Student: The target is the Nitrosomonas protein FliT: MNEAQILATYKAILATTRQMLVAVEKNEWDTVNKLGQQCKQLTDTLTAHPIRQVLSKEAQKEKVALIQQIFACDAKIRAITEPGITRLHHYLSSVHKAIE

The starting minibinder is: LKELLKELKKLLKKFRKYARENREKLDELKELIEALDNPELRKQLAQIRQIYKITYEIIETFIKQAKAEIAALEEEEEEEEEEEEEEE

Predicted structure:
């Protein structure tokens, strides 16, 4: 992969992650799973070329910014999903205490 | 060169932290899924766990890429130092 293809791949991952956020907000879980599989396929493309010469300084800065945006989007997705996980933990703890 | 190495090493530390956090959530979700009797809740949690699994795999890929970039930059630095020593 050349420098332009690497950056295009990160941009596609970001776009897909943003689509996942929208789907999570709408509770469209089948769509979330499809978009997640697309993210994995895009990420696997990067894995197929794990050793590459150093990107230009400009390209490296753009890559870092894209990764930061991907993680920021992931944090928003987690903010939606984690409260439900916490409530289930509390529910199971309550059931356990009632059985005792 | 040194600035780029420093930024990549900072990113690698962030990636490892995120990977650890995702791994913990994967284990937490697995335990919840196994503890629940409700098939509908199990299905919903499995879908959420898949998100965390995909994120973990993405983070691991970013870790591999950062390690490869650091190794390549360190190899280039060694080659430059060897060439300077041979140019007397």

Tutor: All structures and binding effects here come from computation, not measurement.

Student: Does L29M in the binder compromise binding?

Tutor: No, it is predicted to match the starting sequence. In the first helix, methionine packs on the target's Ile85 as leucine does, so either hydrophobic side chain seems adequate. Leu29 stays.

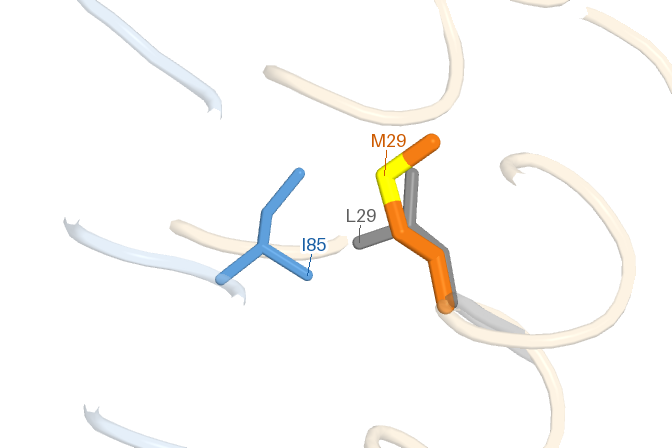
L29M beside the target's Ile85, with the old side chain gray, the new one orange and target residues blue. The close-ups each come from a single predicted structure, whose polar contacts are dashed; the text follows the consensus of the predictions, so the two can differ.

Student: Does N22K strengthen the binder's hold?

Tutor: Yes, predicted binding strengthens. Asn22 hydrogen-bonds to the target's Arg78, whereas lysine packs against that arginine and forms a salt bridge with the target's Asp74. The charge pairing probably outweighs repulsion from Arg78. This becomes the parent sequence, on which further substitutions are made.

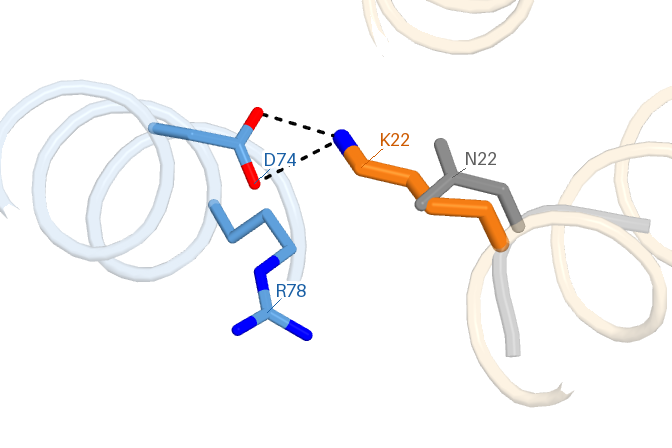
N22K with the target's Asp74 and Arg78.

Student: True or false: the Q65E variant binds less tightly than the parent sequence.

Tutor: False; computed binding is roughly equal. Both side chains hydrogen-bond from the second helix to the target's Tyr10, and the added charge brings no evident benefit. Gln65 stays.

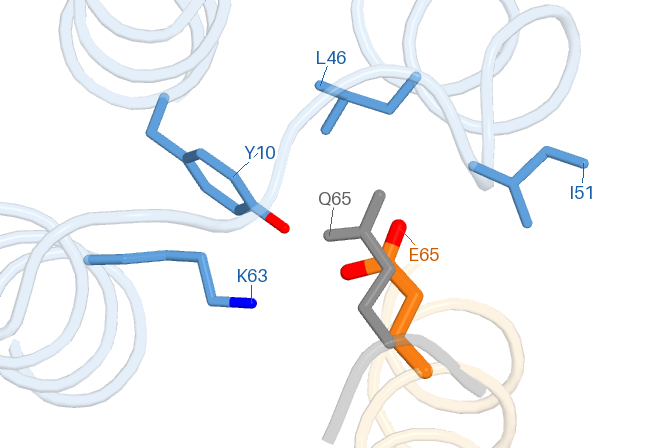
Q65E with the target's Tyr10, Leu46 and Lys63.

Student: Does the T61V variant still hold on as well?

Tutor: Yes, just as well in the prediction. Valine is similar in size to threonine and also packs on the target's Thr43, suggesting the hydroxyl is dispensable. Thr61 stays.

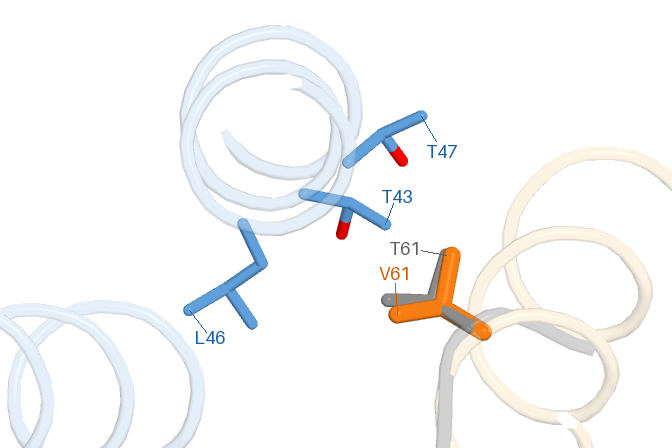
T61V with the target's Thr43, Leu46 and Thr47.

Student: Does the F15Y variant lose or gain affinity?

Tutor: It gains predicted affinity and becomes the parent sequence. Either ring packs on the target's Ile67 and Phe71, so the local contacts don't explain the gain. Elsewhere, the binder's Ile58 picks up the target's Ile13, while some other contacts drop away.

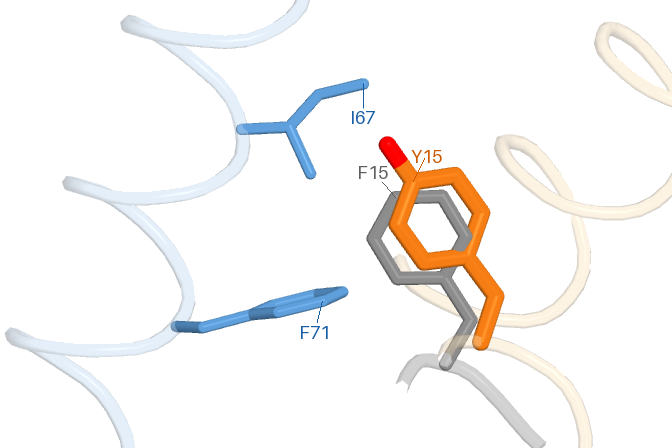
F15Y with the target's Ile67 and Phe71.

Student: Do Y18K, E31A and I54S together give better affinity?

Tutor: No, expected affinity is about equal, so none is kept. Lys18 retains tyrosine's packing on the target's Phe71 but loses its hydrogen bond to Asp74. Ser54 only grazes the target's Gly36, where isoleucine packs on it and Met20. Position 31 has no lasting contact either way.

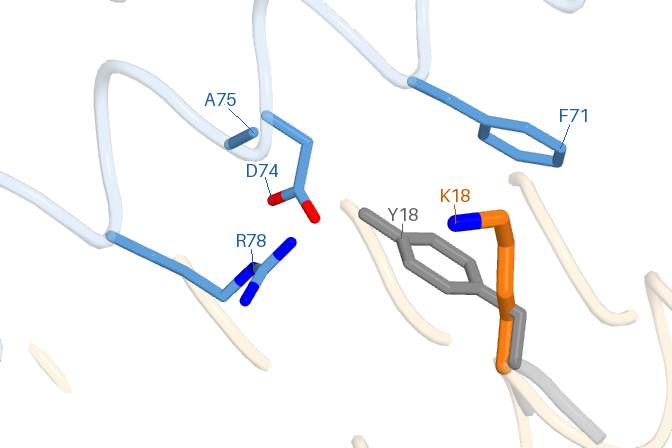
Y18K with the target's Phe71, Asp74 and Arg78.

Student: Does I51L compromise binding relative to the parent sequence?

Tutor: No, the prediction has them level. Both isomers rest against the target's Trp29 and Val32, a hydrophobic patch that apparently accepts either branching pattern. The binder keeps Ile51.

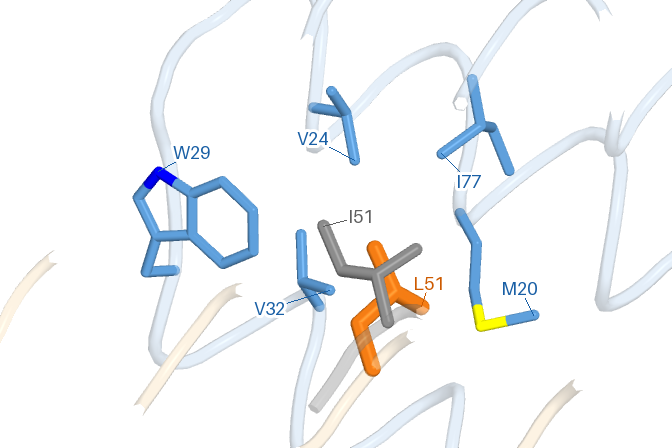
I51L with the target's Trp29 and Val32.

Student: Do L32Y, L45I and Y52S strengthen binding?

Tutor: No, predicted binding gets much weaker, and they are discarded. Ser52 loses tyrosine's packing on the target's Arg78 and Ile85 and its hydrogen bond to Thr81. Position 45 almost lets go of the target's Leu88, and position 32 moves from the target's His89 to Leu92 and His96. The binder shifts, and its Tyr15 leaves the target's Ile67. Removing Tyr52 is a plausible cause, but it isn't tested alone.

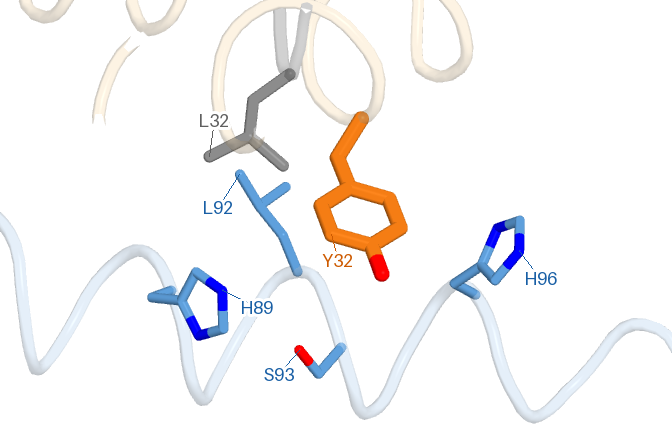
L32Y with the target's His89, Leu92 and His96, the old binder overlaid on the new pose.

Student: True or false: the variant with Y18F, I51Y and F62Y binds less tightly.

Tutor: False; modelled binding is roughly equal. The binder's Tyr51 adds packing on the target's Met20 and Ile77 and hydrogen bonds with Asn33 and Asp74. However, Phe18 cannot keep tyrosine's hydrogen bond to Asp74, and position 62 loses the target's Ile70. Gains and losses may cancel, and the parent sequence stands.

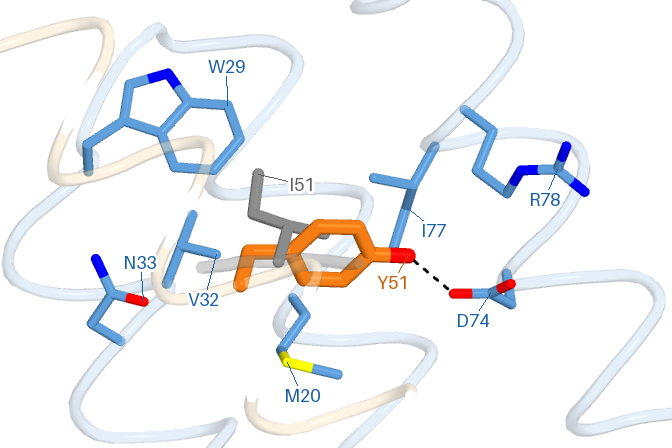
I51Y with the target's Met20, Trp29, Asn33, Asp74 and Ile77.

Student: With L8T, L36V and E69D, does the binder still hold on as well?

Tutor: No, it is predicted to hold less well, so they are dropped. Position 8 loses its faint contact with the target's Gln60, and the shorter Val36, in the loop, misses the target's Leu92. Asp69 keeps the salt bridge to the target's Lys63 and adds a hydrogen bond to Gln60. Lost hydrophobic packing, here and at the binder's Leu45 and Ile48, may be responsible.

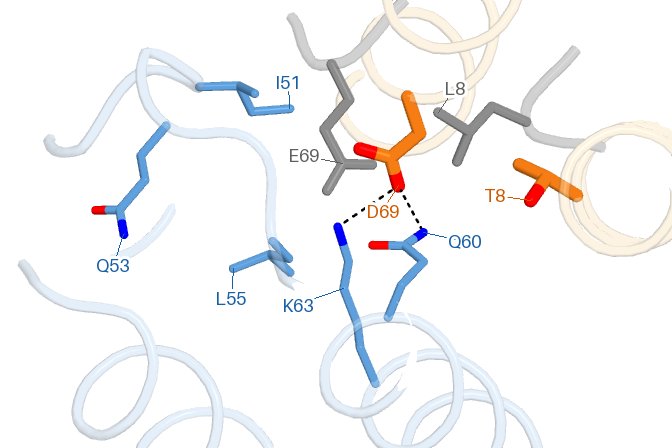
E69D and L8T with the target's Gln60 and Lys63.

Student: Does the variant with Y18R, E28L and Q47N lose or gain affinity?

Tutor: It gains computed affinity, and all three enter the parent sequence. Leu28 trades a hydrogen bond to the target's His89 for packing on His89 and Ile85. Arg18 stays on the target's Phe71, but loses the bond to Asp74 and sits near the like-charged Arg78. Asn47 keeps glutamine's packing on the target's Trp29 without its hydrogen bond. Leucine's hydrophobic coverage could explain the gain, though no variant isolates it.

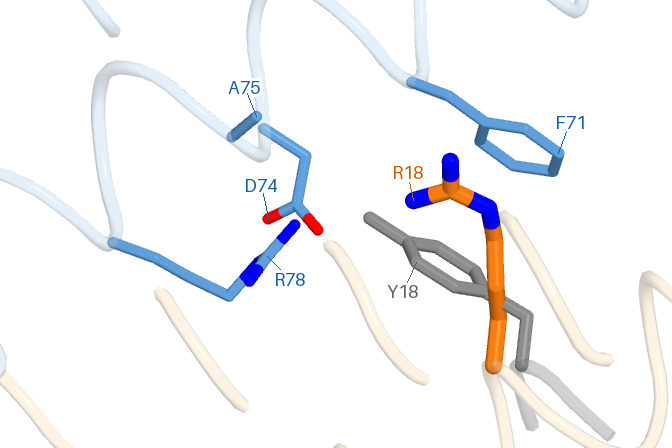
Y18R with the target's Phe71, Asp74 and Arg78.

Student: Do E69D, A72N and E80R give better affinity?

Tutor: No, predicted affinity is poorer, and none is kept. Asp69 holds the target's Lys63 and bonds to Gln60, but loses glutamate's packing on the target's Ile51. Positions 72 and 80 have no stable contact before or after. E69D has now appeared in two weaker variants, though never alone.

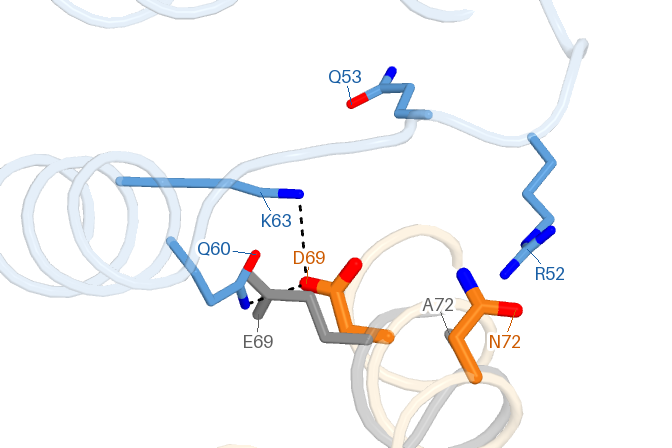
E69D and A72N with the target's Arg52, Gln60 and Lys63, the old binder overlaid on the new pose.

Student: Does T61M compromise binding?

Tutor: Yes, in the prediction it does, so Thr61 stays. Both residues pack on the target's Thr43 and Leu46, which leaves the loss unexplained. Since valine is tolerated, this spot may prefer a compact side chain.

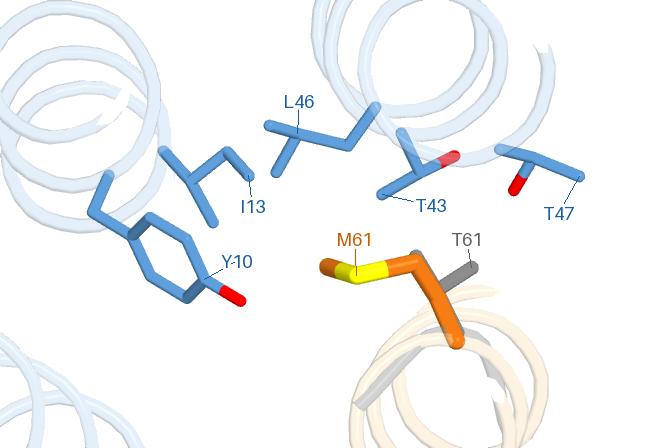
T61M with the target's Thr43 and Leu46.

Student: Does I51M strengthen the binder's hold?

Tutor: No, modelled binding weakens, and it is dropped. Methionine keeps the target's Trp29, Val32 and Ile77 and adds Met20, but the binder's Ile48 loses the target's Thr81 and Ile85. Size alone seems an unlikely cause, since tyrosine is tolerated in combination; methionine's flexibility may carry a cost.

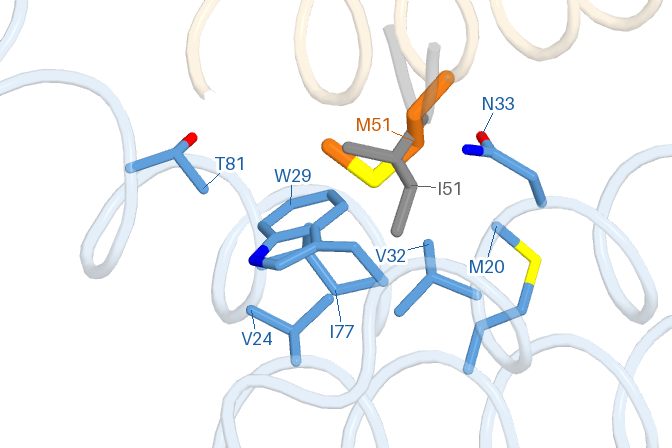
I51M with the target's Met20, Trp29, Val32 and Ile77.

Student: True or false: I51L binds less tightly than the current parent sequence.

Tutor: False; predicted binding is again roughly equal. Leucine covers the target's Trp29, Val32 and Ile77 just as isoleucine does, so the two look interchangeable. Isoleucine stays.

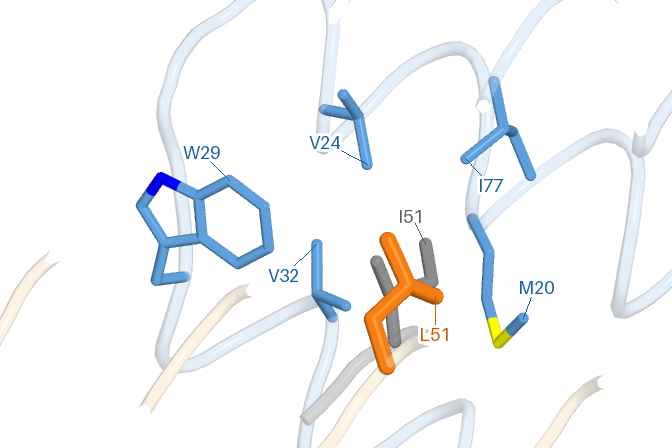
I51L with the target's Trp29, Val32 and Ile77.

Student: With K14D, E57N and A68N, does the binder still hold on as well?

Tutor: Yes, and it is predicted to hold even better, making this the parent sequence. None of the old residues has a steady contact. Now Asn57 hydrogen-bonds to the target's Thr43, while Asp14 brushes the target's Phe71 and Asn68 its Pro50. The hydrogen bond may help, but the credit belongs to the set.

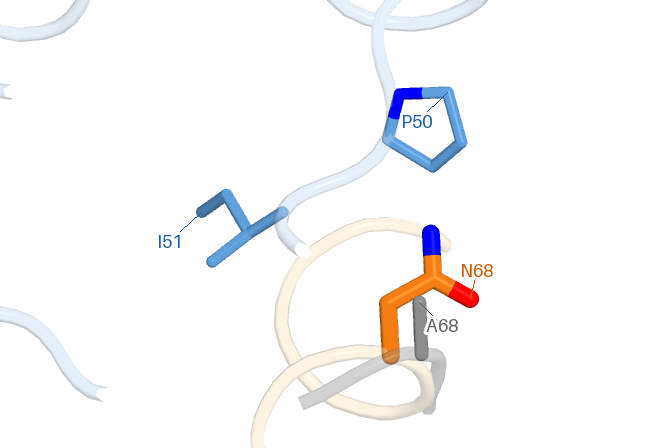
A68N with the target's Pro50 and Ile51.

Student: Does the F62I variant lose or gain affinity?

Tutor: Neither, as computed. Isoleucine gives up the target's Tyr10 and Ile70 but keeps Ile67 and Phe71, suggesting that hydrophobic contact with that pair suffices. Phe62 stays.

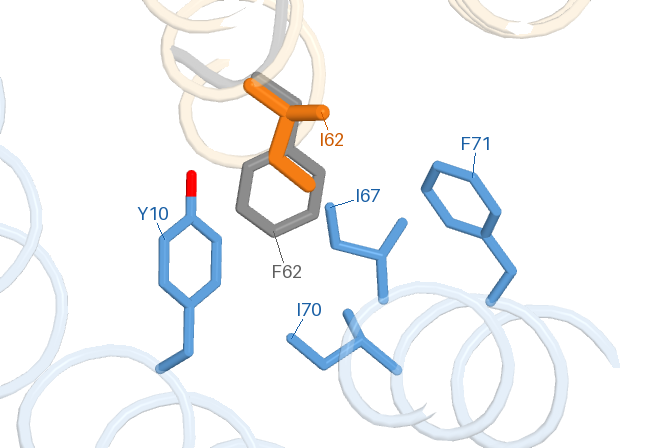
F62I with the target's Tyr10, Ile67, Ile70 and Phe71.

Student: Does A72N alone give better affinity?

Tutor: No, expected affinity is about equal. Alanine has no steady contact, while asparagine hydrogen-bonds to the backbone of the target's Ile51 and packs on its Arg52. Such peripheral contacts may merely replace those with water. Ala72 stays.

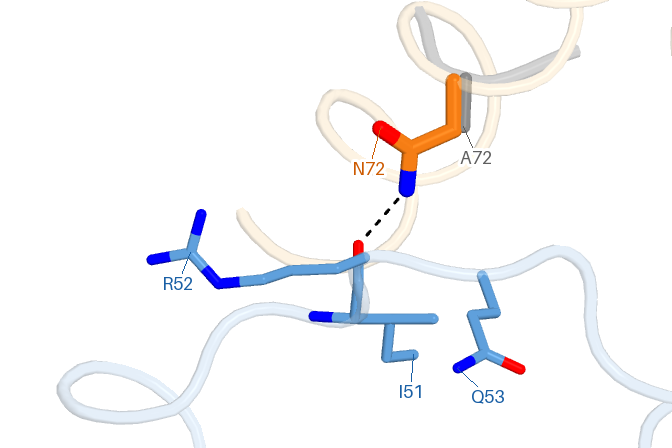
A72N with the target's Ile51 and Arg52.

Student: Do E24A, F62I and E88N compromise binding?

Tutor: No, they are predicted to match the parent sequence, which stands. Ile62 again keeps the target's Ile67 and Phe71 while losing Tyr10 and Ile70. The binder's positions 24 and 88 have no lasting contact either way.

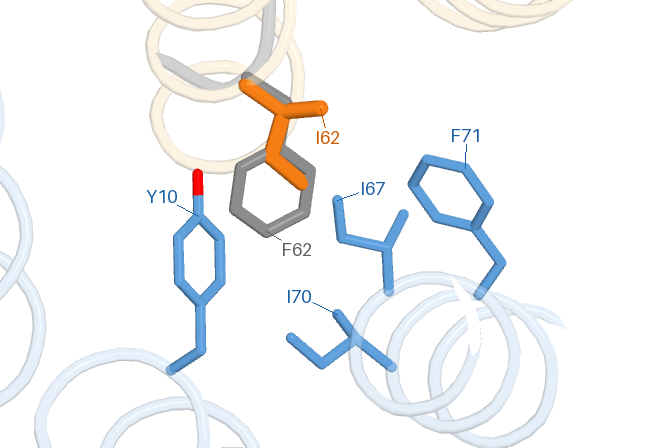
F62I with the target's Tyr10, Ile67, Ile70 and Phe71.

Student: Which design is best overall?

Tutor: The one carrying K14D, F15Y, Y18R, N22K, E28L, Q47N, E57N and A68N. It has a confidently modelled interface and is predicted to bind far better than the start: LKELLKELKKLLKDYRKRAREKREKLDLLKELIEALDNPELRKQLANIRQIYKITYNIIETFIKQAKNEIAALEEEEEEEEEEEEEEE

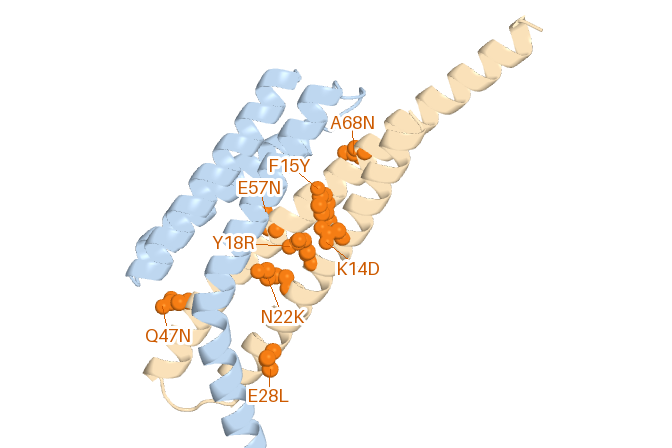
The final complex, target pale blue and binder pale orange, with side chains that differ from the start as orange spheres.

Student: What does this target want from a binder?

Tutor: The predictions favor hydrophobic packing from both helices. The target's Ile67 and Phe71 suit tyrosine at binder position 15 and phenylalanine or isoleucine at 62. Its Trp29, Val32 and Ile77 suit isoleucine or leucine at 51. Its stretch from Ile85 to Leu92 is covered by the binder's leucines at 28, 29, 32, 36 and 45, with Ile48 and Tyr52 reaching back to the target's Thr81.

Among polar contacts, they favor Lys22 paired with the target's Asp74 and, less certainly, Asn57 bonded to its Thr43 and Glu69 paired with its Lys63. Binder position 61 does well with compact threonine or valine.

They disfavor methionine at binder positions 51 and 61 and, judging only from combined substitutions, shrinking Tyr52, Leu36 or Glu69. Extra contacts alone do not reliably improve predicted binding.